A histidine on a loop of the target, a ChrR-like cupin domain-containing protein, lies between a largely nonpolar patch and a run of acidic residues. The binder is a nanobody that reaches across all three.

Target sequence: MAKFVTTQDQRWASAYLAGFNVEECRLWDKGNLFAGIFKLPKGFVFPHHSHRSWVQIFVLDGQIRVDLDGHEPKSISAGGYYFVEPGDPHVETVEEDLTAFVTTAENREALNEAFI

Starting nanobody: QVQLVESGGGLVQAGGSLRLSCAASGRTSDIIMMGWFRQAPGKERESVAAISVDLDVTHYADSVKGRFTISRDNSKNTVYLQMNSLKPEDTAVYYCAAWVRDYRRKYKIFSYWGQGTQVTVSS

Computed backbone of the complex, before any changes:
């Protein structure tokens, strides 16, 4: 069954991520898939962590630095994308106020960080 | 190899202040981030504050913003957590963590954790 979410239909709420409250707009959370939009302020930091499922991140606005194990650090700006596998350790630092579209398998809780 | 030693915990009345210290020793030159976490009895460990060393950026949990300040002394490889206006809900074991990127091992990131220091805030 089709679902439409225009910008006027977006519901923004405080949500818990990495021990912090962030702005979250949930788009989809069923059928073993979560999709949402997150807003993170400049200076927001995700200490070294992994997730239990894959995570895809598409940057809609702003910039985020990603330090993924085994790779040179990358800064990803609007239009950019990165992907982490289950258990891939990484560190993230928000360099400019970020709006990101995020998907993961299972459900919203699959985004919860296992700090390492 | 990095070793982390926390100090400065203790018992304090609500509204009081404490300053935690975390001294890093060993191979500290490539630390990319340090942070403070806490764990209260029966609760999951949560992030409190972090500093991205090479970007000189700090971040705080919403519950501590305006009350806690993380800072760093590069000459001593020490990070501090100044905790003001303490509340009973701040009672927890506080852990220091550090993350090192080893360029010689293809940018592998290693994590190091301290043993924790108890902070108890009485009402």
């Amino acid at each position: 069954m089709a679902k439409f979410v225009t910008t006027q239909d977006q519901r923004w709420a405080s949500a818990y991520l990495a021990g912090f409250n962030v702005e979250e707009c949930r788009l989809w959370d069923k059928g073993n898939l979560f999709a949402g939009i997150f807003k993170l302020p400049k200076g927001f930091v995700f200490p070294h962590h992994s997730h239990r499922s894959w995570v895809q991140i598409f940057v809609l606005d702003g910039q985020i630095r990603v330090d993924l194990d085994g790779h040179e650090p990358k800064s990803i700006s609007a239009g950019g994308y990165y992907f982490v596998e289950p258990g891939d350790p990484h560190v993230e630092t928000v360099e400019e106020d970020l709006t990101a579209f995020v998907t993961t398998a299972e459900n919203r809780e699959a985004l919860n960080e296992a700090f390492i | 190899q990095v070793q982390l030693v926390e100090s400065g915990g203790g018992l304090v009345q609500a509204g009081g202040s404490l300053r935690l210290s975390c001294a890093a020793s060993g191979r500290t030159s490539d630390i990319i981030m340090m942070g403070w976490f806490r764990q209260a009895p029966g609760k999951e460990r949560e992030s409190v504050a972090a500093i991205s060393v090479d970007l000189d950026v700090t971040h705080y949990a919403d519950s501590v913003k305006g009350r806690f300040t993380i800072s760093r002394d590069n000459s001593k490889n020490t990070v501090y957590l100044q905790m003001n206006s303490l509340k009973p809900e701040d009672t927890a074991v506080y852990y220091c963590a550090a993350w090192v990127r080893d360029y010689r091992r293809k940018y592998k990131i290693f994590s190091y954790w301290g043993q924790g220091t108890q902070v108890t805030v009485s009402s």

Every structure and binding outcome here is a model's prediction, not a measurement. Numbering is sequential along each chain and follows no antibody scheme. Replacements are always in the binder, and each variant builds on the best design so far.

## Variant 1: positions 106 and 109

In CDR3, lysine 106 goes to tyrosine and isoleucine 109 to tyrosine. Lys106 grazes target Gly70 and His71, while Ile109 rests against target His48, Asp67 and Asp69, with a backbone hydrogen bond to the last. The pair makes the nanobody a poorer predicted binder and is dropped. The model cannot place the variant reliably; crowding at 109 is plausible, but neither replacement is tested alone.

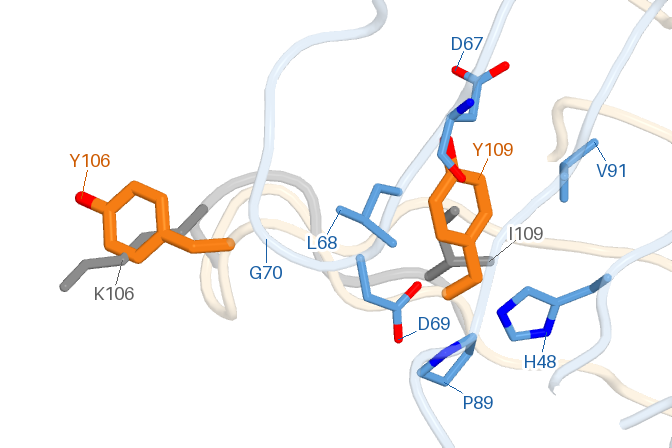
Isoleucine 109 to tyrosine and lysine 106 to tyrosine, laid onto the earlier pose near target His48, Asp67, Asp69 and Gly70, with old side chains gray, new ones orange and target residues blue. Only one of the repeated predictions is pictured each time, with dashes for its possible hydrogen bonds; only those that persist from model to model count as bonds in the text.

## Variant 2: position 54

Aspartate 54, a CDR2 residue salt-bridged to target Arg65, goes to glutamate. Binding holds about steady, per the model, and aspartate stays. Glutamate forms the same bridge, suggesting that either length of acid serves.

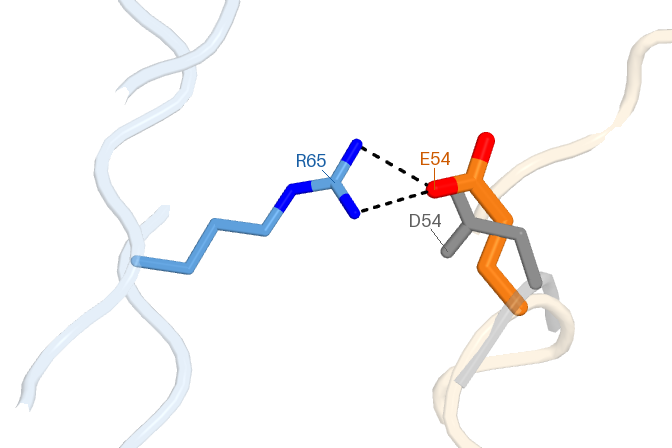
Aspartate 54 to glutamate, beside target Arg65.

## Variant 3: positions 107 and 109

Tyrosine 107 goes to phenylalanine and isoleucine 109 to valine. Tyr107 lies against target His71 and Glu72, hydrogen-bonding to the latter, while Ile109 covers target His48, Asp67 and Asp69. For predicted binding the pair is harmful, and it is discarded. No dependable pose emerges. Phenylalanine lacks tyrosine's hydrogen-bonding hydroxyl, which is one possible cost.

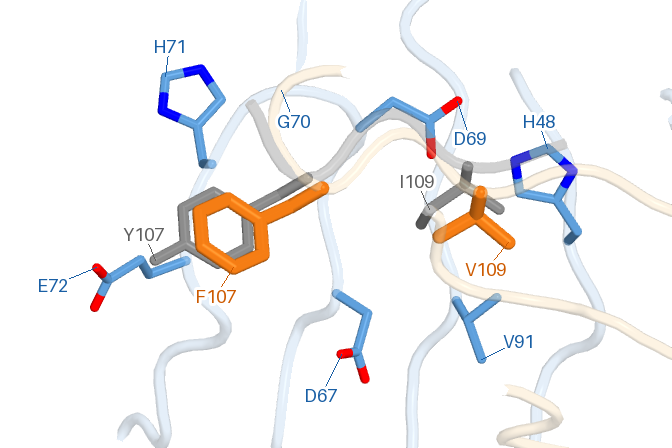
Isoleucine 109 to valine and tyrosine 107 to phenylalanine, with target His48, Asp67, His71 and Glu72.

## Variant 4: positions 55 and 99

Leucine 55 goes to asparagine in CDR2, and tryptophan 99 to methionine in CDR3. Leu55 touches target Thr93; Trp99 sits on target Pro47 and His48 and hydrogen-bonds to the backbone of Ile116. The replacements leave the modelled hold far looser and are not kept. The pose is uncertain, though losing an aromatic ring and a nonpolar contact together could explain the fall.

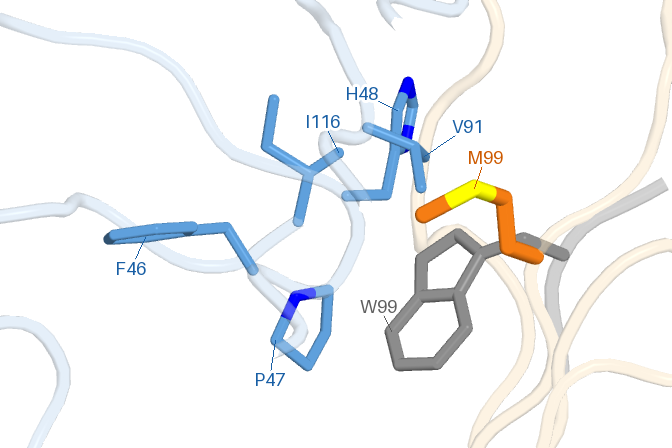
Tryptophan 99 to methionine, laid onto the earlier pose near target Pro47, His48 and Ile116.

## Variant 5: positions 33 and 99

Methionine 33 goes to alanine in CDR1, and tryptophan 99 to tyrosine. Met33 covers target Val45, Pro47 and Val91, sharing Pro47 with binder Trp99. For this pair predicted binding is higher, and both replacements carry forward.

Ala33 keeps only target Val45. Tyr99 gives up the bond to target Ile116 but retains Pro47 and His48 and takes over Val91. Elsewhere, binder Lys106 gains a backbone hydrogen bond to target Gly70, binder Lys108 a salt bridge to target Asp69, and binder Ser111 a hydrogen bond to target His48, while some packing is lost. The two smaller side chains may together let CDR3 settle better.

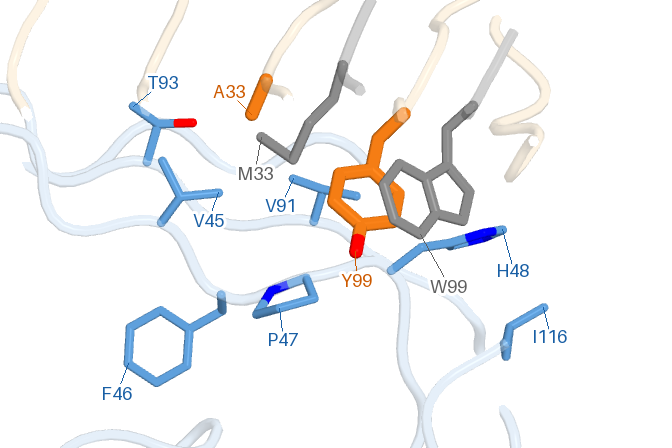
Tryptophan 99 to tyrosine and methionine 33 to alanine, with target Val45, Pro47, His48 and Val91.

## Variant 6: position 111

Serine 111 goes to tyrosine in CDR3. The serine hydrogen-bonds to target His48 and the backbone of Ile116. Relative to the best design so far, this makes a far poorer predicted binder, so serine remains. The model finds no convincing placement, probably because a bulky ring cannot put its hydroxyl where serine does.

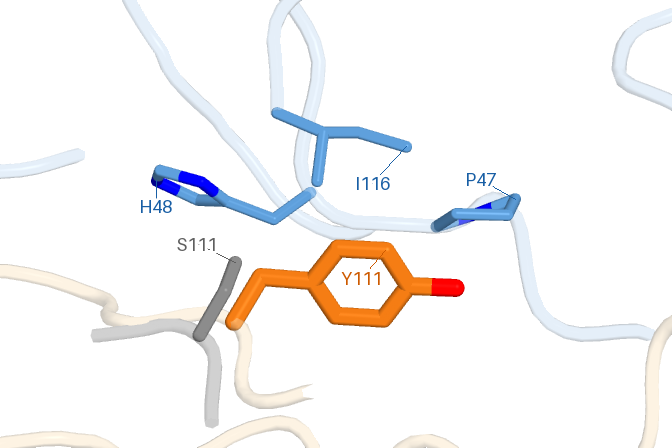
Serine 111 to tyrosine, with target Pro47, His48 and Ile116.

## Variant 7: position 58

Threonine 58, a CDR2 residue with no consistent target contact, goes to alanine. Binding rises, per the model, and Ala58 is kept. Alanine makes no lasting contact either, so the contacts do not explain the gain.

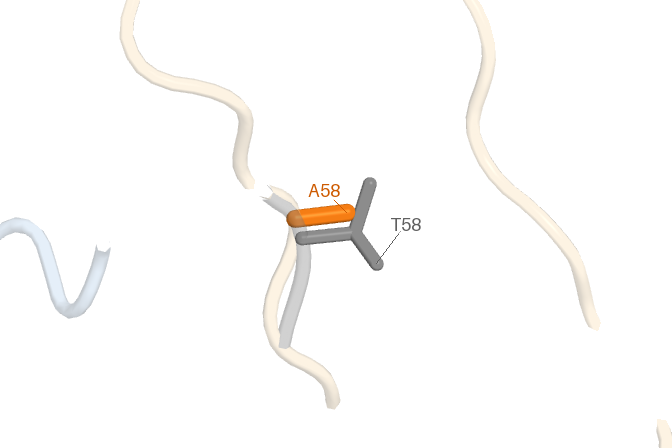
Threonine 58 to alanine, with no target residue close enough to draw.

## Variant 8: position 52

Serine 52 goes to arginine in CDR2. The serine only brushes target Gly43, Val45 and Thr93. For predicted binding the replacement is very harmful, and it is dropped. No reliable pose results; a long, positive side chain probably suits neither nonpolar Val45 nor nearby Arg65 on the target.

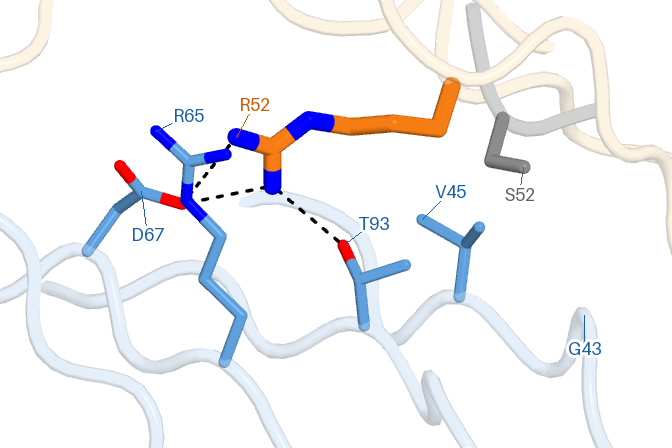
Serine 52 to arginine, with target Gly43, Val45, Arg65 and Thr93.

## Variant 9: position 109

Isoleucine 109 goes to glycine. The isoleucine now rests on target His48 and Asp67, its backbone bonded to Asp69. This leaves the computed hold far looser, and isoleucine stays. The backbone bond survives, but the packing vanishes. Binder Lys108 also loses its salt bridge to target Asp69, although binder Arg101 gains one. Lost nonpolar contact and a floppier loop are likely causes.

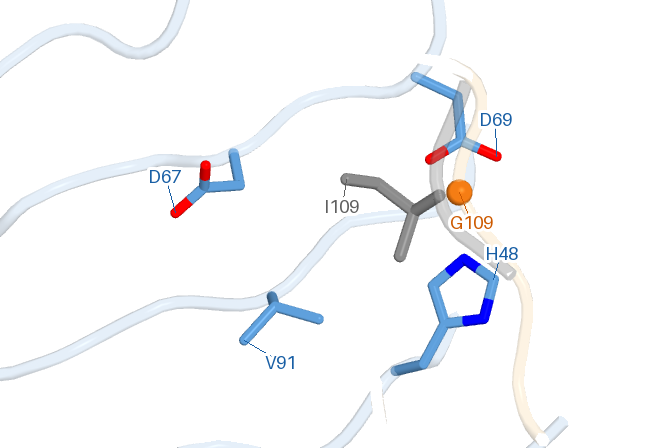
Isoleucine 109 to glycine, with target His48, Asp67 and Asp69.

## Variant 10: positions 106 and 109

Lysine 106 goes to tyrosine and isoleucine 109 to leucine. Lys106 shares a backbone hydrogen bond with target Gly70, and Ile109 contacts target His48, Asp67 and Asp69. Predicted binding is about steady, and neither replacement is adopted.

Tyr106 only skims the target, but binder Tyr107 picks up the bond to target Gly70. Leu109 preserves isoleucine's contacts and reaches target His90. This points to Tyr109 as the problem in variant 1, though the surrounding design has since changed.

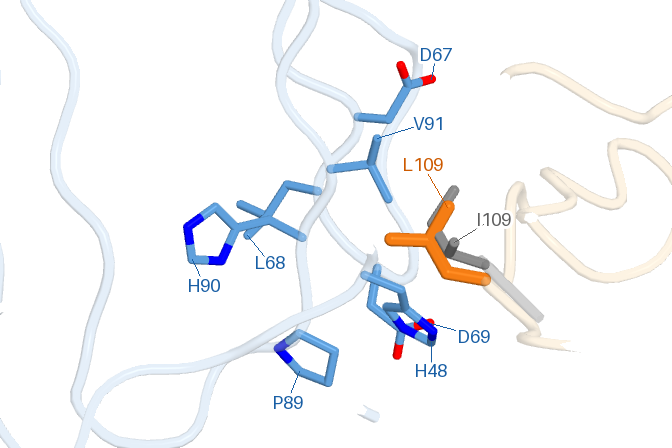
Isoleucine 109 to leucine, with target His48, Asp67, Asp69 and His90.

## Variant 11: position 109

Isoleucine 109, which sits against target His48 and the acidic Asp67, goes to arginine. This makes the nanobody a much poorer predicted binder and is not kept. The model cannot settle on a pose. Despite the neighbouring acids, the position appears to need compact nonpolar packing more than an opposite charge.

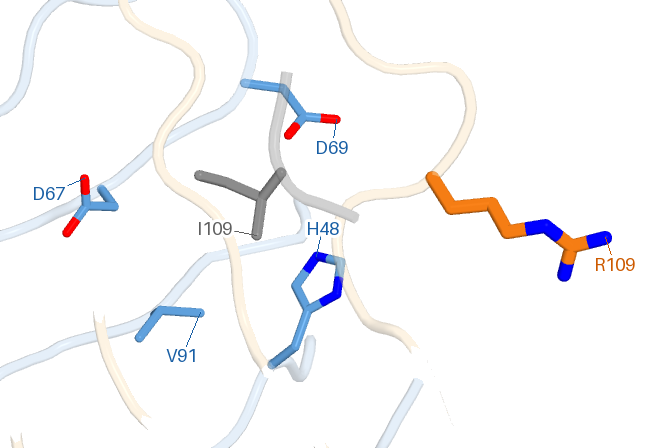
Isoleucine 109 to arginine, laid onto the earlier pose near target His48, Asp67 and Asp69.

## Variant 12: positions 32 and 54

Isoleucine 32 goes to valine in CDR1, and aspartate 54 to asparagine. Ile32 leans on target Asp67 and Val91, and Asp54 pairs with target Arg65. Binding drops sharply, per the model, and both are discarded. Each new residue scarcely reaches the old partners. The shorter side chain, the lost charge or both may be responsible.

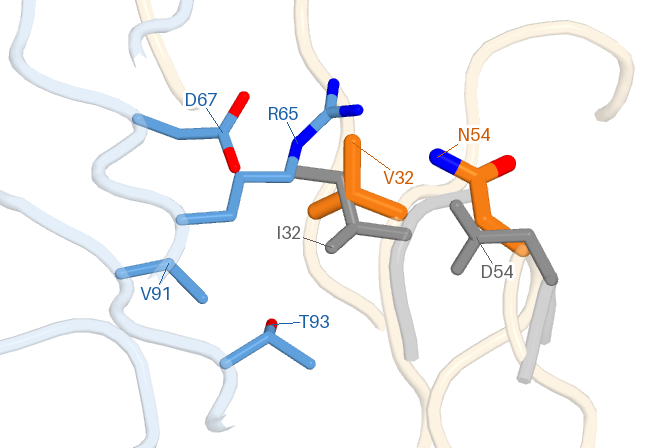
Isoleucine 32 to valine and aspartate 54 to asparagine, with target Arg65, Asp67 and Val91.

## Variant 13: position 29

Serine 29, in CDR1 and without a stable target contact, goes to glycine. For predicted binding this is essentially inconsequential, and serine stays. Glycine also makes no regular contact, which probably explains the tolerance.

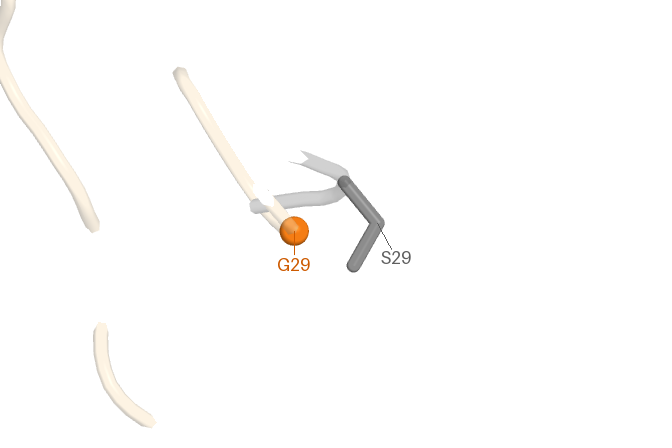
Serine 29 to glycine, with no target residue near enough to show.

## Variant 14: position 109

Isoleucine 109, on target His48 and Asp67, goes to valine alone. This leaves the modelled hold about as it was, so isoleucine is retained. Valine meets both residues and keeps the backbone bond to target Asp69, so a smaller branched side chain seems sufficient. Suspicion in variant 3 therefore shifts to Phe107, albeit in an earlier design.

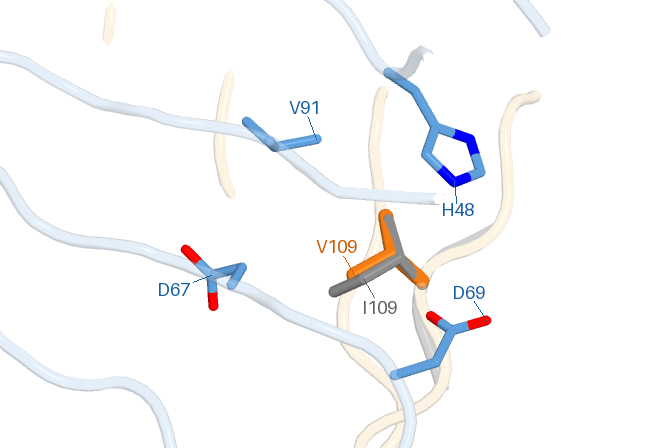
Isoleucine 109 to valine, with target His48, Asp67 and Asp69.

## Variant 15: position 52

Serine 52, lightly touching target Gly43, Val45 and Thr93, goes to asparagine. Predicted binding is lower, and the replacement is dropped. Asparagine settles against target Thr93 only; its polar amide may be a poor match for neighbouring Val45.

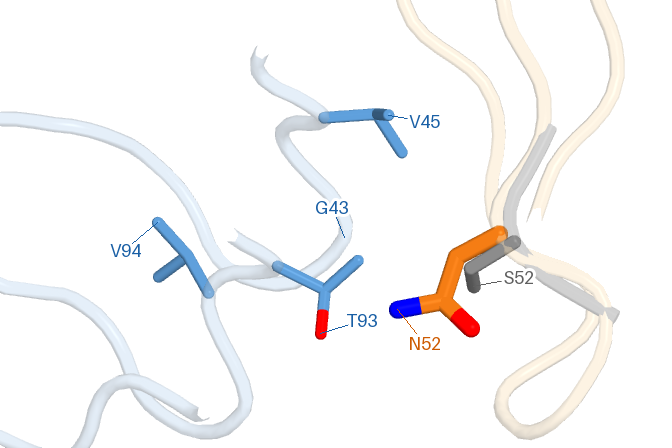
Serine 52 to asparagine, with target Gly43, Val45 and Thr93.

## Variant 16: position 52

Serine 52, with the same glancing contacts, goes to isoleucine. Relative to the best design so far, this makes a better predicted binder, and it is kept. Ile52 fits against target Gly43, Val45 and Thr93, while binder Ala50, Val57 and Ala61 gain contacts with target Val45, Lys42 and Phe20, respectively. A branched hydrocarbon probably fills space that serine leaves open, without burying a polar group.

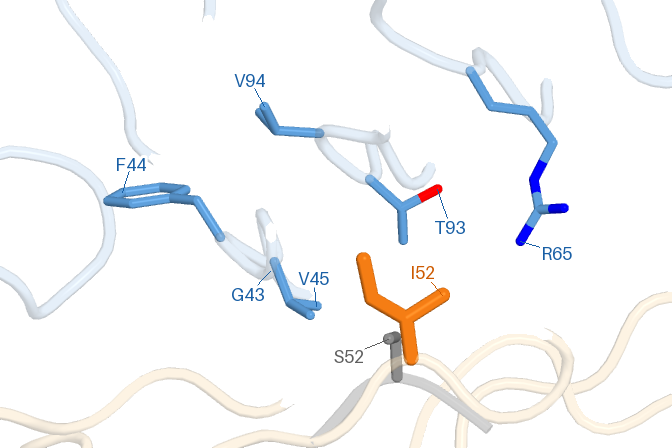
Serine 52 to isoleucine, with target Gly43, Val45 and Thr93.

## The final design

The overall best is variant 16, predicted to bind far better than the start. It carries methionine 33 to alanine, serine 52 to isoleucine, threonine 58 to alanine and tryptophan 99 to tyrosine.

Final nanobody: QVQLVESGGGLVQAGGSLRLSCAASGRTSDIIAMGWFRQAPGKERESVAAIIVDLDVAHYADSVKGRFTISRDNSKNTVYLQMNSLKPEDTAVYYCAAYVRDYRRKYKIFSYWGQGTQVTVSS

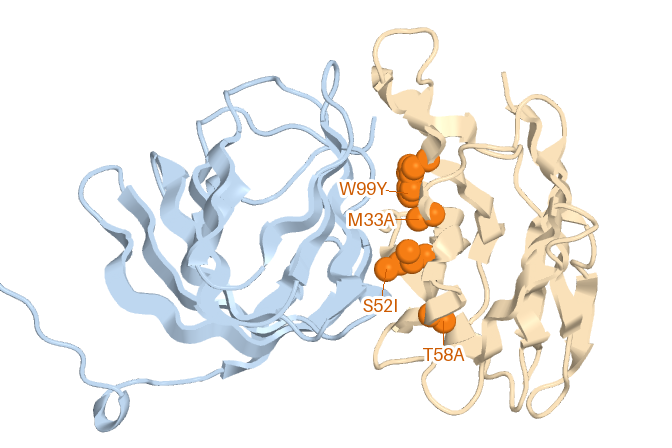
The final complex, with the target pale blue, the binder pale orange and side chains that differ from the start as orange spheres.

Against this target, the predictions favor branched nonpolar side chains at two binder positions: isoleucine at 52, over target Val45, and isoleucine, leucine or valine at 109, against target His48 and Asp67. They favor Tyr99 together with Ala33 on the patch around target Pro47, and a small hydrogen-bonding serine at 111. Ala58 helps for reasons the contacts do not reveal.

Paired replacements suggest, less firmly, keeping Ile32, Tyr107 and an acid at 54 facing target Arg65. The predictions disfavor arginine or asparagine at 52, glycine, arginine and probably tyrosine at 109, and tyrosine at 111, as well as methionine at 99 combined with asparagine at 55.